Researcher: The target is a spore germination protein from Bacillaceae, possibly one domain of it: MPSNKVLSIKEDLKEKIMQSEDAVFKELHTKEKYIEALYIKTNSDETVIQDYVVKPFFENATAERFLNYLQSHPKVKPFENKEQTLEELIRGVAVLFYQDFIFLF

The starting binder is this nanobody: QVQLQESGGGLVQAGGSLRLSCAASGSFLSSSNVGWYRQAPGKLRELVAAITSGGSTDYADSVKGRFTISRDNAKNTVYLQMNSLKAEDTAVYYCNALKLVDGLGHFYWGQGTQVTVSS

The two are predicted to dock like this:
């Protein structure tokens, strides 16, 4: 289960950007793992999200292998703070919530 | 500020062995999930082996049976024992730690150590 810190950050970010009609909150599930993605559709390249988030999510069978994929990807950055993250969302970066981690992609 | 330091790389003939070390100060690594990654020139960085803070391990298919990841919590060090080395194992090897800080996950990279396997 995600920590209360991750849940709080997620809900704050969602509240701020889901006022836009273009905001997307996407959830993916398998029996082994779960990820949520938040992005602004008109500012983002959904092909990048499909190829680098959705496809690898299903191709990595275990929760641990998918975590290793995310944290090792050269374009993935860790979360630093909500304000910088809102700026990145506006620029078309997706925010990923996975386990106790928040990644910017 | 935590610093990860890799060591043990070098030049070795095919079929040979090396042991890589990843060290940090204090007890930082004993509470971390640690992975060894490698990157050859012009290629993406790939996971080689990982060990959780609880001791569970995982390996890339290309190294199973040849490489062993282990930890020594008393020395705050994680090792990668590499046996039966092949030319295709040539890469810069990086240590990475994932740690929960104040309920939020963080990851840390070392600077890398070169491994070169000659035929």
């Amino acid at each position: 289960m995600p920590s209360n810190k991750v849940l709080s950050i997620k809900e704050d970010l969602k509240e701020k950007i889901m006022q836009s009609e273009d905001a997307v909150f996407k959830e993916l599930h398998t029996k082994e793992k779960y990820i949520e993605a938040l992005y602004i559709k008109t500012n983002s390249d959904e092909t990048v999200i499909q190829d680098y988030v959705v496809k690898p999510f299903f191709e990595n069978a275990t929760a641990e292998r998918f975590l290793n994929y995310l944290q090792s990807h050269p374009k993935v950055k860790p979360f630093e703070n909500k304000e910088q993250t809102l700026e990145e969302l506006i620029r078309g970066v997706a925010v990923l919530f996975y386990q106790d981690f928040i990644f910017l992609f | 500020q935590v610093q990860l330091q890799e060591s043990g790389g070098g030049l070795v003939q095919a079929g040979g062995s090396l042991r890589l070390s990843c060290a940090a100060s204090g007890s930082f690594l004993s509470s971390s999930n640690v992975g060894w990654y490698r990157q050859a020139p012009g290629k993406l960085r790939e996971l080689v082996a990982a060990i959780t803070s609880g001791g569970s391990t995982d390996y890339a298919d290309s190294v199973k049976g040849r490489f062993t990841i282990s930890r020594d919590n008393a020395k705050n060090t994680v090792y990668l024992q590499m046996n039966s080395l092949k030319a295709e194992d040539t890469a810069v090897y990086y240590c990475n730690a994932l740690k929960l800080v104040d309920g939020l996950g963080h990851f840390y990279w070392g600077q890398g150590t070169q491994v070169t396997v000659s035929s």

Modeller: All structures and outcomes here are computed predictions, untested by experiment.

Researcher: The first candidate changes binder threonine 52 to arginine, leucine 100 to histidine and leucine 104 to tyrosine. What happens?

Modeller: Thr52 grazes target Glu64, Leu100 rests on target Asp100, and Leu104 lies against target Phe79 and Ile102. The candidate ranks worse than the start. No reliable pose emerges, so contacts cannot explain why.

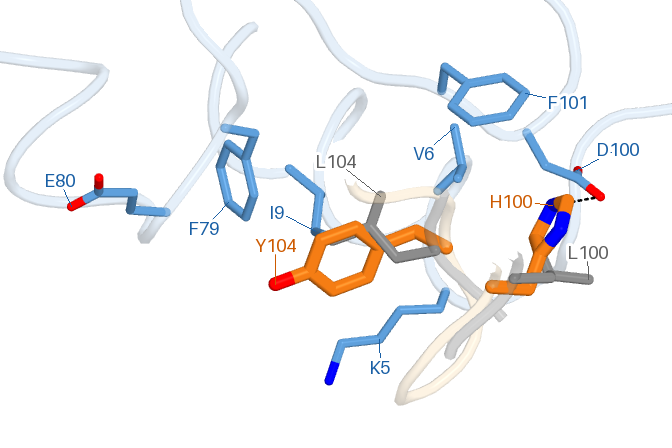
Leucine 104 to tyrosine and leucine 100 to histidine near target Phe79 and Asp100, with old side chains gray, new ones orange and target residues blue. Each close-up shows one of several predicted models, with close polar atoms joined by dashes; some don't hold up in repeat predictions, and the text doesn't count them.

Researcher: And leucine 100 to histidine alone?

Modeller: Replacing this neighbour of target Asp100 is predicted to be tolerated, without displacing the starting design. Histidine keeps the contact, suggesting the previous loss involves the other substitutions.

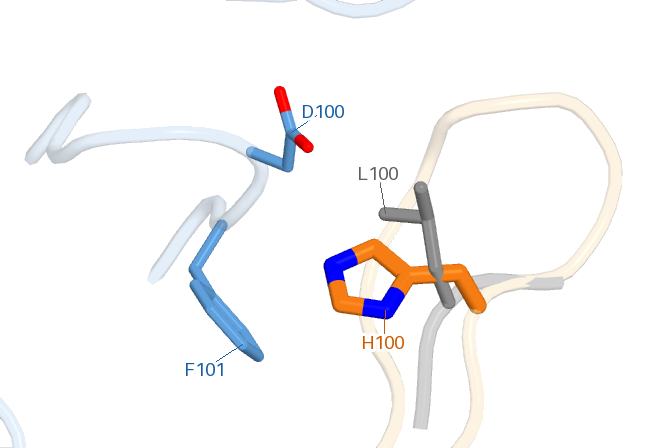
Leucine 100 to histidine beside target Asp100 and Phe101.

Researcher: What about leucine 98 to arginine, in the CDR3 loop?

Modeller: Leu98 touches target Leu67, Gln71 and Phe101. The candidate ranks better and becomes the current lead. Arginine keeps those contacts and adds a salt bridge to target Glu64. Its long stem probably stands in for leucine while its positive tip reaches the acid.

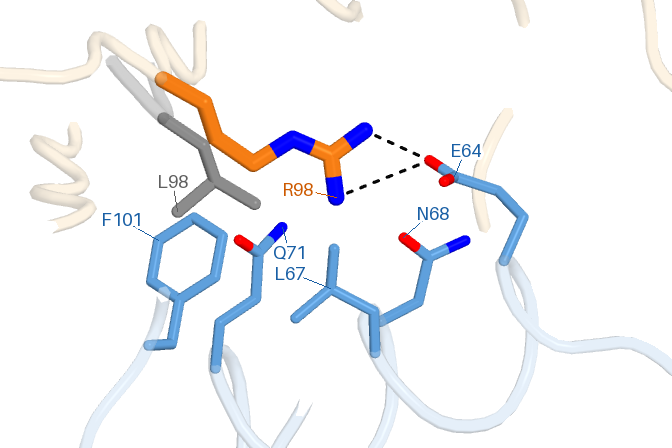
Leucine 98 to arginine among target Glu64, Leu67, Gln71 and Phe101.

Researcher: Asparagine 96 to glutamine, leucine 100 to valine, glycine 103 to arginine and glycine 105 to aspartate?

Modeller: Asn96 hydrogen-bonds to target Gln71, and Leu100 touches target Asp100. The backbones of Gly103 and Gly105 bond to target Ser3 and Asp100, respectively. This ranks far worse, with no dependable pose. Asp105 might repel target Asp100, but its effect is not isolated.

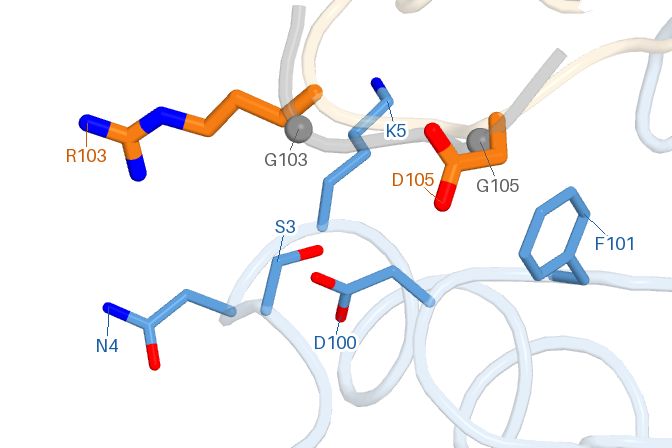
Glycine 103 to arginine and glycine 105 to aspartate near target Ser3, Lys5 and Asp100.

Researcher: How about asparagine 96 to histidine, arginine 98 to tyrosine and phenylalanine 107 to tyrosine?

Modeller: All three contact target Gln71. Arg98 also pairs with target Glu64, and Phe107 meets target Phe101 and Phe103. The set is predicted to be severely damaging. His96 retains its hydrogen bond and Tyr107 its aromatic neighbours, but Tyr98 touches only target Phe101. Losing the salt bridge plausibly contributes.

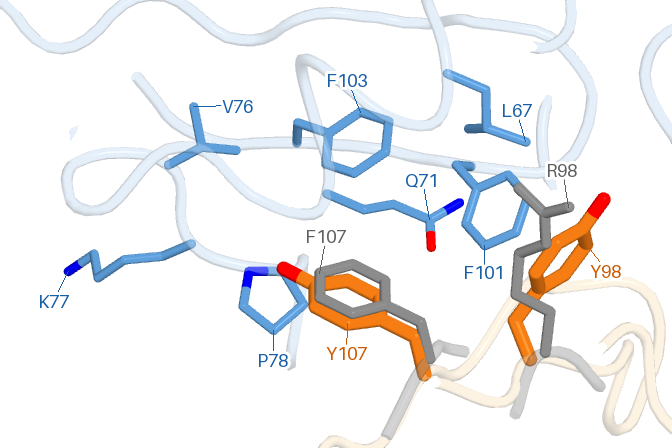
Phenylalanine 107 to tyrosine and arginine 98 to tyrosine near target Gln71, Phe101 and Phe103.

Researcher: Leucine 100 to tyrosine, glycine 103 to leucine, histidine 106 to tyrosine and phenylalanine 107 to tyrosine?

Modeller: In order, the originals touch target Asp100, bond to Ser3, graze Phe101, and rest against Gln71, Phe101 and Phe103. The candidate ranks far worse. Without a trustworthy pose, the cause stays open.

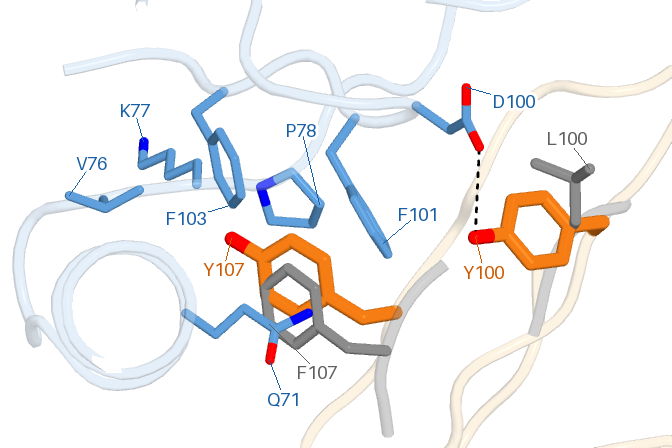
Phenylalanine 107 to tyrosine and leucine 100 to tyrosine near target Pro78, Asp100 and Phe103.

Researcher: What of glycine 103 to alanine, leucine 104 to phenylalanine and phenylalanine 107 to tyrosine?

Modeller: Gly103 bonds to target Ser3, while Leu104 and Phe107 cover hydrophobic patches around target Phe79 and Phe103. Heavy damage is predicted, and the pose is uncertain. Every side chain grows, so crowding is possible.

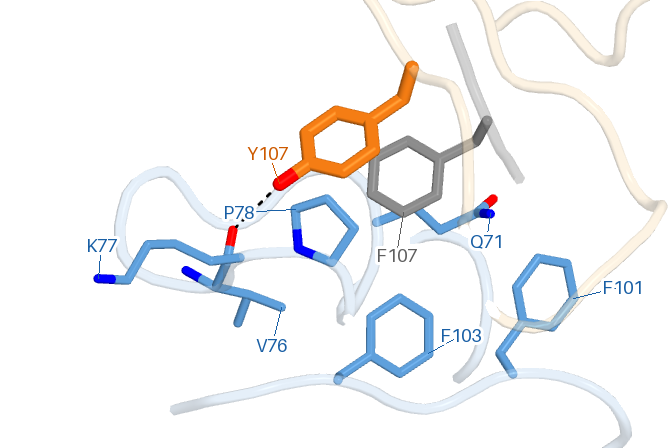
Phenylalanine 107 to tyrosine beside target Gln71, Pro78 and Phe103.

Researcher: Glycine 105 to histidine by itself?

Modeller: Gly105 shares a backbone hydrogen bond with target Asp100. Histidine ranks worse. The bond survives and packing against target Asp100 and Phe101 appears, so the contacts do not explain the decline.

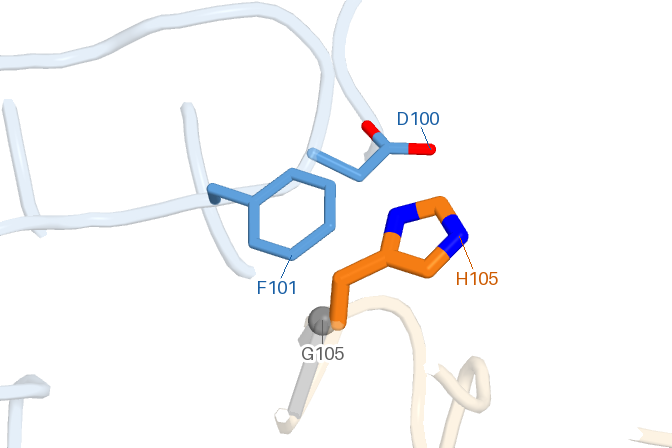
Glycine 105 to histidine beside target Asp100 and Phe101.

Researcher: And glycine 105 to serine?

Modeller: Starting from that same backbone bond, this ranks about level, leaving the current lead in place. Serine makes the same contacts as histidine, hinting that a small side chain is easier to accommodate here.

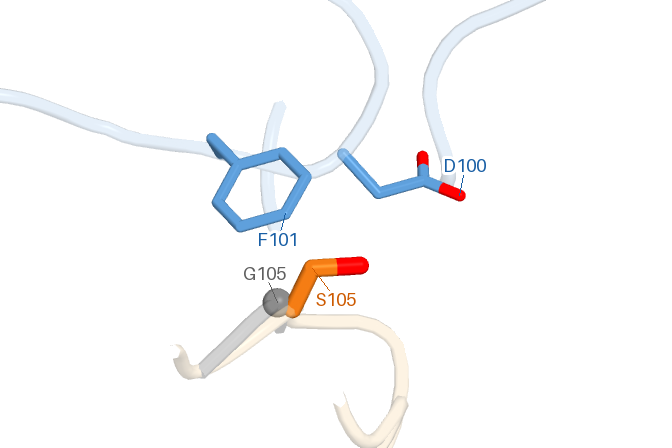
Glycine 105 to serine beside target Asp100 and Phe101.

Researcher: Aspartate 102 to arginine, leucine 104 to tyrosine and glycine 105 to glutamine?

Modeller: Asp102 brushes target Lys5, Leu104 meets target Phe79 and Ile102, and Gly105 bonds to target Asp100. Together the substitutions rank far worse, with no convincing placement. Added bulk or positive charge near target Lys5 could contribute.

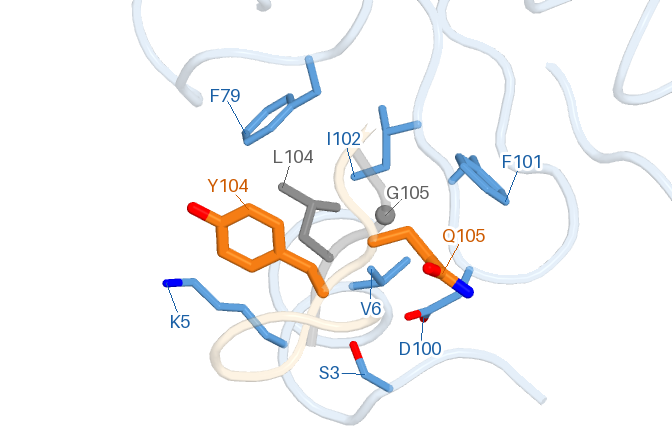
Leucine 104 to tyrosine and glycine 105 to glutamine near target Phe79, Asp100 and Ile102.

Researcher: What does glycine 103 to aspartate do?

Modeller: Gly103 bonds through its backbone to target Ser3. The substitution is predicted to be tolerated, but is not carried forward. Aspartate keeps that bond, touches target Ser3 and Lys5, and bonds to target Asn4's backbone. The cost of burying a charge may offset these additions.

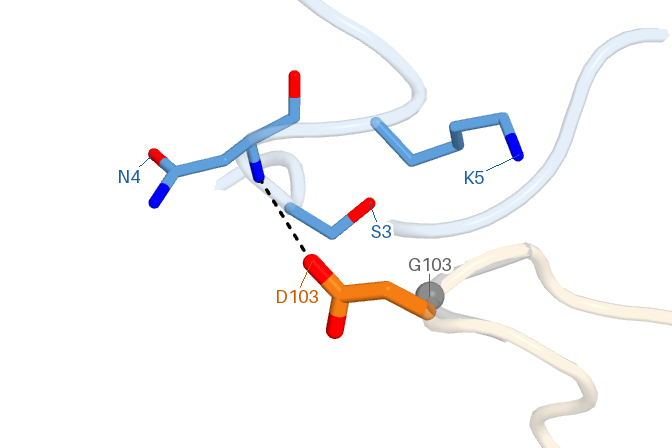
Glycine 103 to aspartate near target Ser3, Asn4 and Lys5.

Researcher: Leucine 100 to threonine with phenylalanine 107 to tryptophan?

Modeller: Leu100 contacts target Asp100, and Phe107 contacts target Gln71, Phe101 and Phe103. The pair is predicted to be advantageous and joins Arg98 in the current lead. Those contacts persist, and Trp107 also reaches target Val76, Lys77 and Pro78. Its broader ring probably fills the patch better, though neither substitution appears alone.

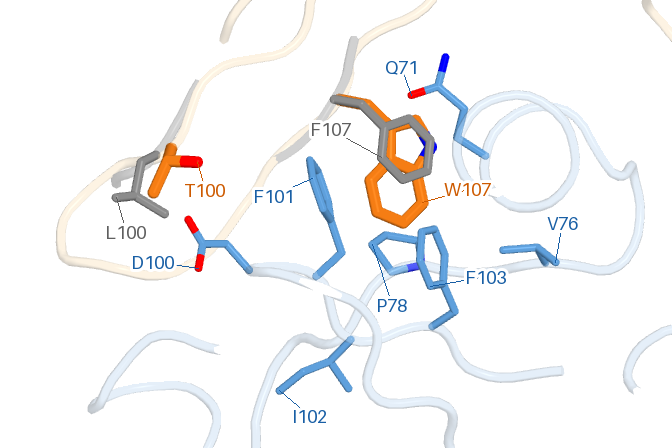
Phenylalanine 107 to tryptophan and leucine 100 to threonine near target Val76, Pro78, Asp100 and Phe103.

Researcher: Asparagine 96 to valine with glycine 105 to aspartate?

Modeller: The originals hydrogen-bond to target Gln71 and Asp100, respectively. This ranks far worse and yields no reliable pose. Valine's side chain cannot hydrogen-bond, and aspartate may face a like charge; either could matter.

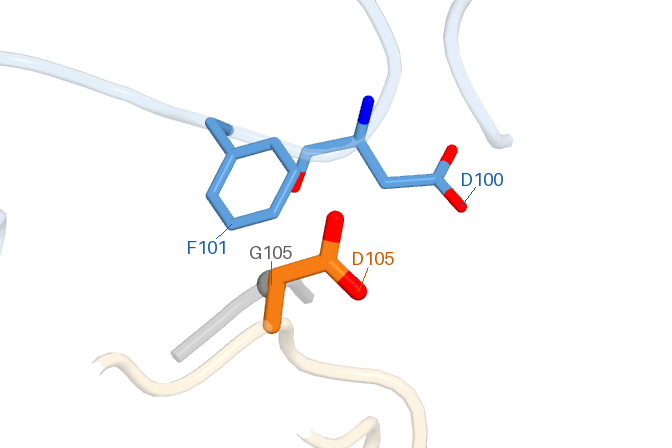
Glycine 105 to aspartate, laid onto the earlier design's pose, near target Asp100 and Phe101.

Researcher: How about serine 32 to alanine, valine 101 to isoleucine, leucine 104 to isoleucine and histidine 106 to tyrosine?

Modeller: Binder Ser32, in CDR1, and Val101 lack steady target contacts. Leu104 meets target Phe79 and Ile102, and His106 skims target Phe101. The candidate ranks better, so all four carry forward. Ile104 lies against target Lys5, Ile9 and Phe79, while Tyr106 rests on target Pro78 and bonds to Phe79's backbone. Binder Asp102 gains a salt bridge to target Lys5. In the framework, Tyr37 trades bonds to target Asn68 and Gln71 for one to Glu64, and Arg45's backbone bonds to target Asn68. Tyr106 plausibly helps, but credit cannot be assigned.

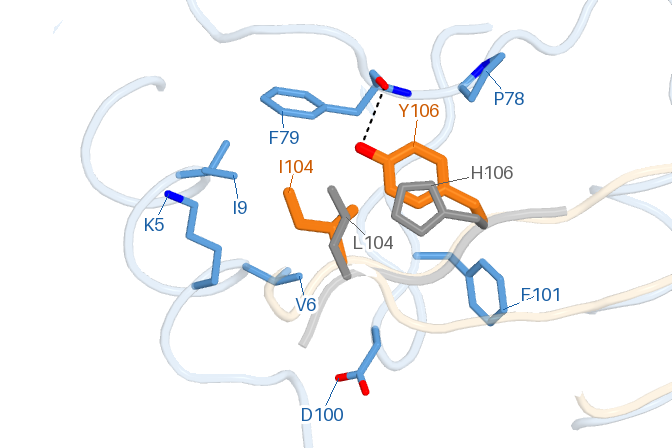
Leucine 104 to isoleucine and histidine 106 to tyrosine near target Ile9, Pro78 and Phe79.

Researcher: Serine 31 to aspartate, threonine 100 to leucine and isoleucine 104 to valine?

Modeller: Ser31 has no steady target partner, Thr100 now only brushes target Asp100, and Ile104 meets target Lys5, Ile9 and Phe79. This ranks better and becomes the current lead. Leu100 restores packing against target Asp100, and framework Leu47 meets target Glu64. Yet Asp31 stays unengaged, Val104 makes only glancing contacts and binder Asp102 loses its salt bridge, leaving the gain poorly explained.

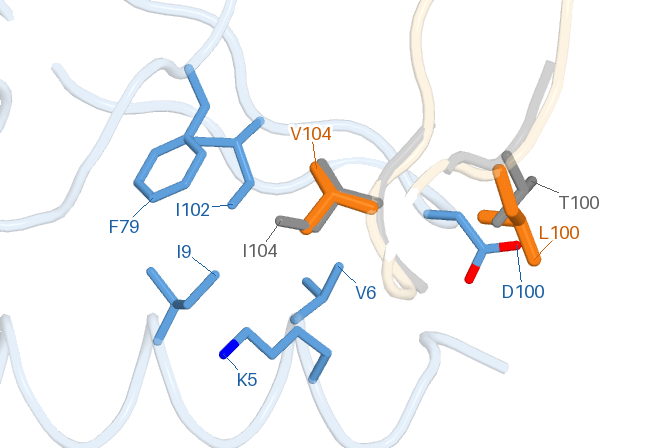
Isoleucine 104 to valine and threonine 100 to leucine near target Ile9, Phe79 and Asp100.

Researcher: What about tryptophan 107 to glycine?

Modeller: Trp107 bonds to target Gln71's backbone and covers target Gln71, Val76, Pro78, Phe101 and Phe103. Its replacement is predicted to be severely damaging. Glycine hardly reaches target Gln71 and Phe101, suggesting the ring is a major anchor.

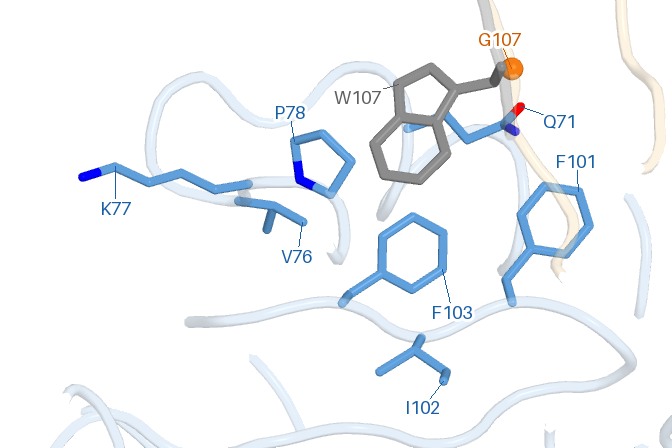
Tryptophan 107 to glycine among target Gln71, Pro78, Phe101 and Phe103.

Researcher: And arginine 98 to threonine?

Modeller: Arg98 pairs with target Glu64, bonds to Gln71 and lies along Leu67 and Phe101. Threonine ranks worse. It touches only target Phe101, and binder Tyr37 loses its bond to target Glu64. Both reach and charge probably matter.

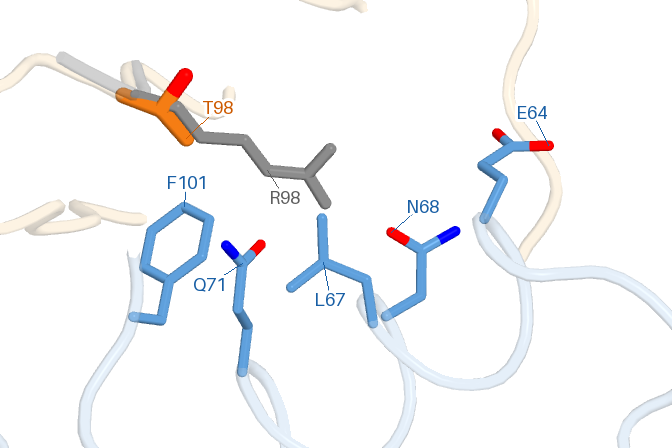
Arginine 98 to threonine near target Glu64, Gln71 and Phe101.

Researcher: Leucine 100 to glutamine, aspartate 102 to threonine and valine 104 to isoleucine?

Modeller: Leu100 rests on target Asp100, Asp102 grazes target Lys5, and Val104 skims the patch around target Ile9 and Phe79. The combination ranks worse. Gln100 hydrogen-bonds to target Asp100 and Ile104 packs more closely, while binder Leu47 loses target Glu64. These contacts offer no clear cause.

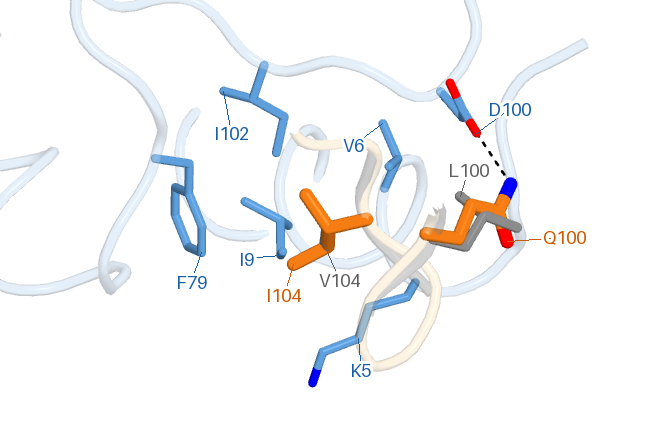
Valine 104 to isoleucine and leucine 100 to glutamine near target Ile9, Phe79 and Asp100.

Researcher: Which design ranks best overall?

Modeller: The current lead, carrying Asp31, Ala32, Arg98, Ile101, Val104, Tyr106 and Trp107. It ranks far better than the start, with a confidently predicted interface: QVQLQESGGGLVQAGGSLRLSCAASGSFLSDANVGWYRQAPGKLRELVAAITSGGSTDYADSVKGRFTISRDNAKNTVYLQMNSLKAEDTAVYYCNARKLIDGVGYWYWGQGTQVTVSS

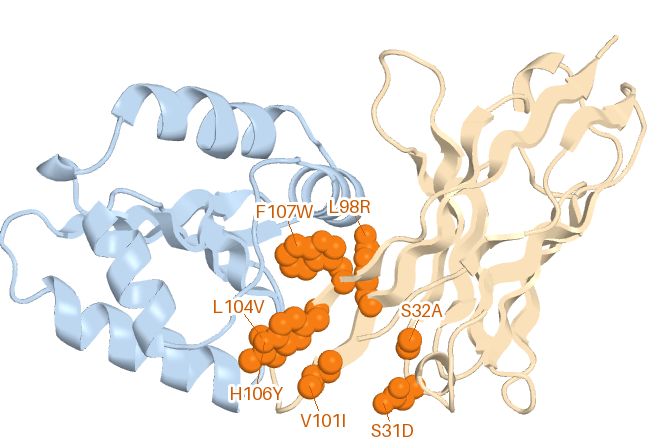
The final complex, with the target pale blue, the binder pale orange and side chains differing from the start as orange spheres.

Researcher: What does this target want from a binder?

Modeller: The predictions favor two CDR3 anchors: a long, positive arginine at 98 reaching target Glu64, and tryptophan at 107 covering the patch around target Pro78, Phe101 and Phe103. The best design supports them with Tyr106 against target Pro78, Leu100 against target Asp100, backbone bonds from Gly103 and Gly105, and framework contacts along the target helix from Glu64 to Gln71.

They also favor glycine or serine at binder position 105 and, less certainly, an aliphatic side chain at 104. They disfavor shortening either anchor or placing histidine at 105. Aromatics at 104, aspartate at 105, tyrosine at 107 and replacements of Asn96 appear only in combinations that rank worse, so each is suspect without being individually shown to harm.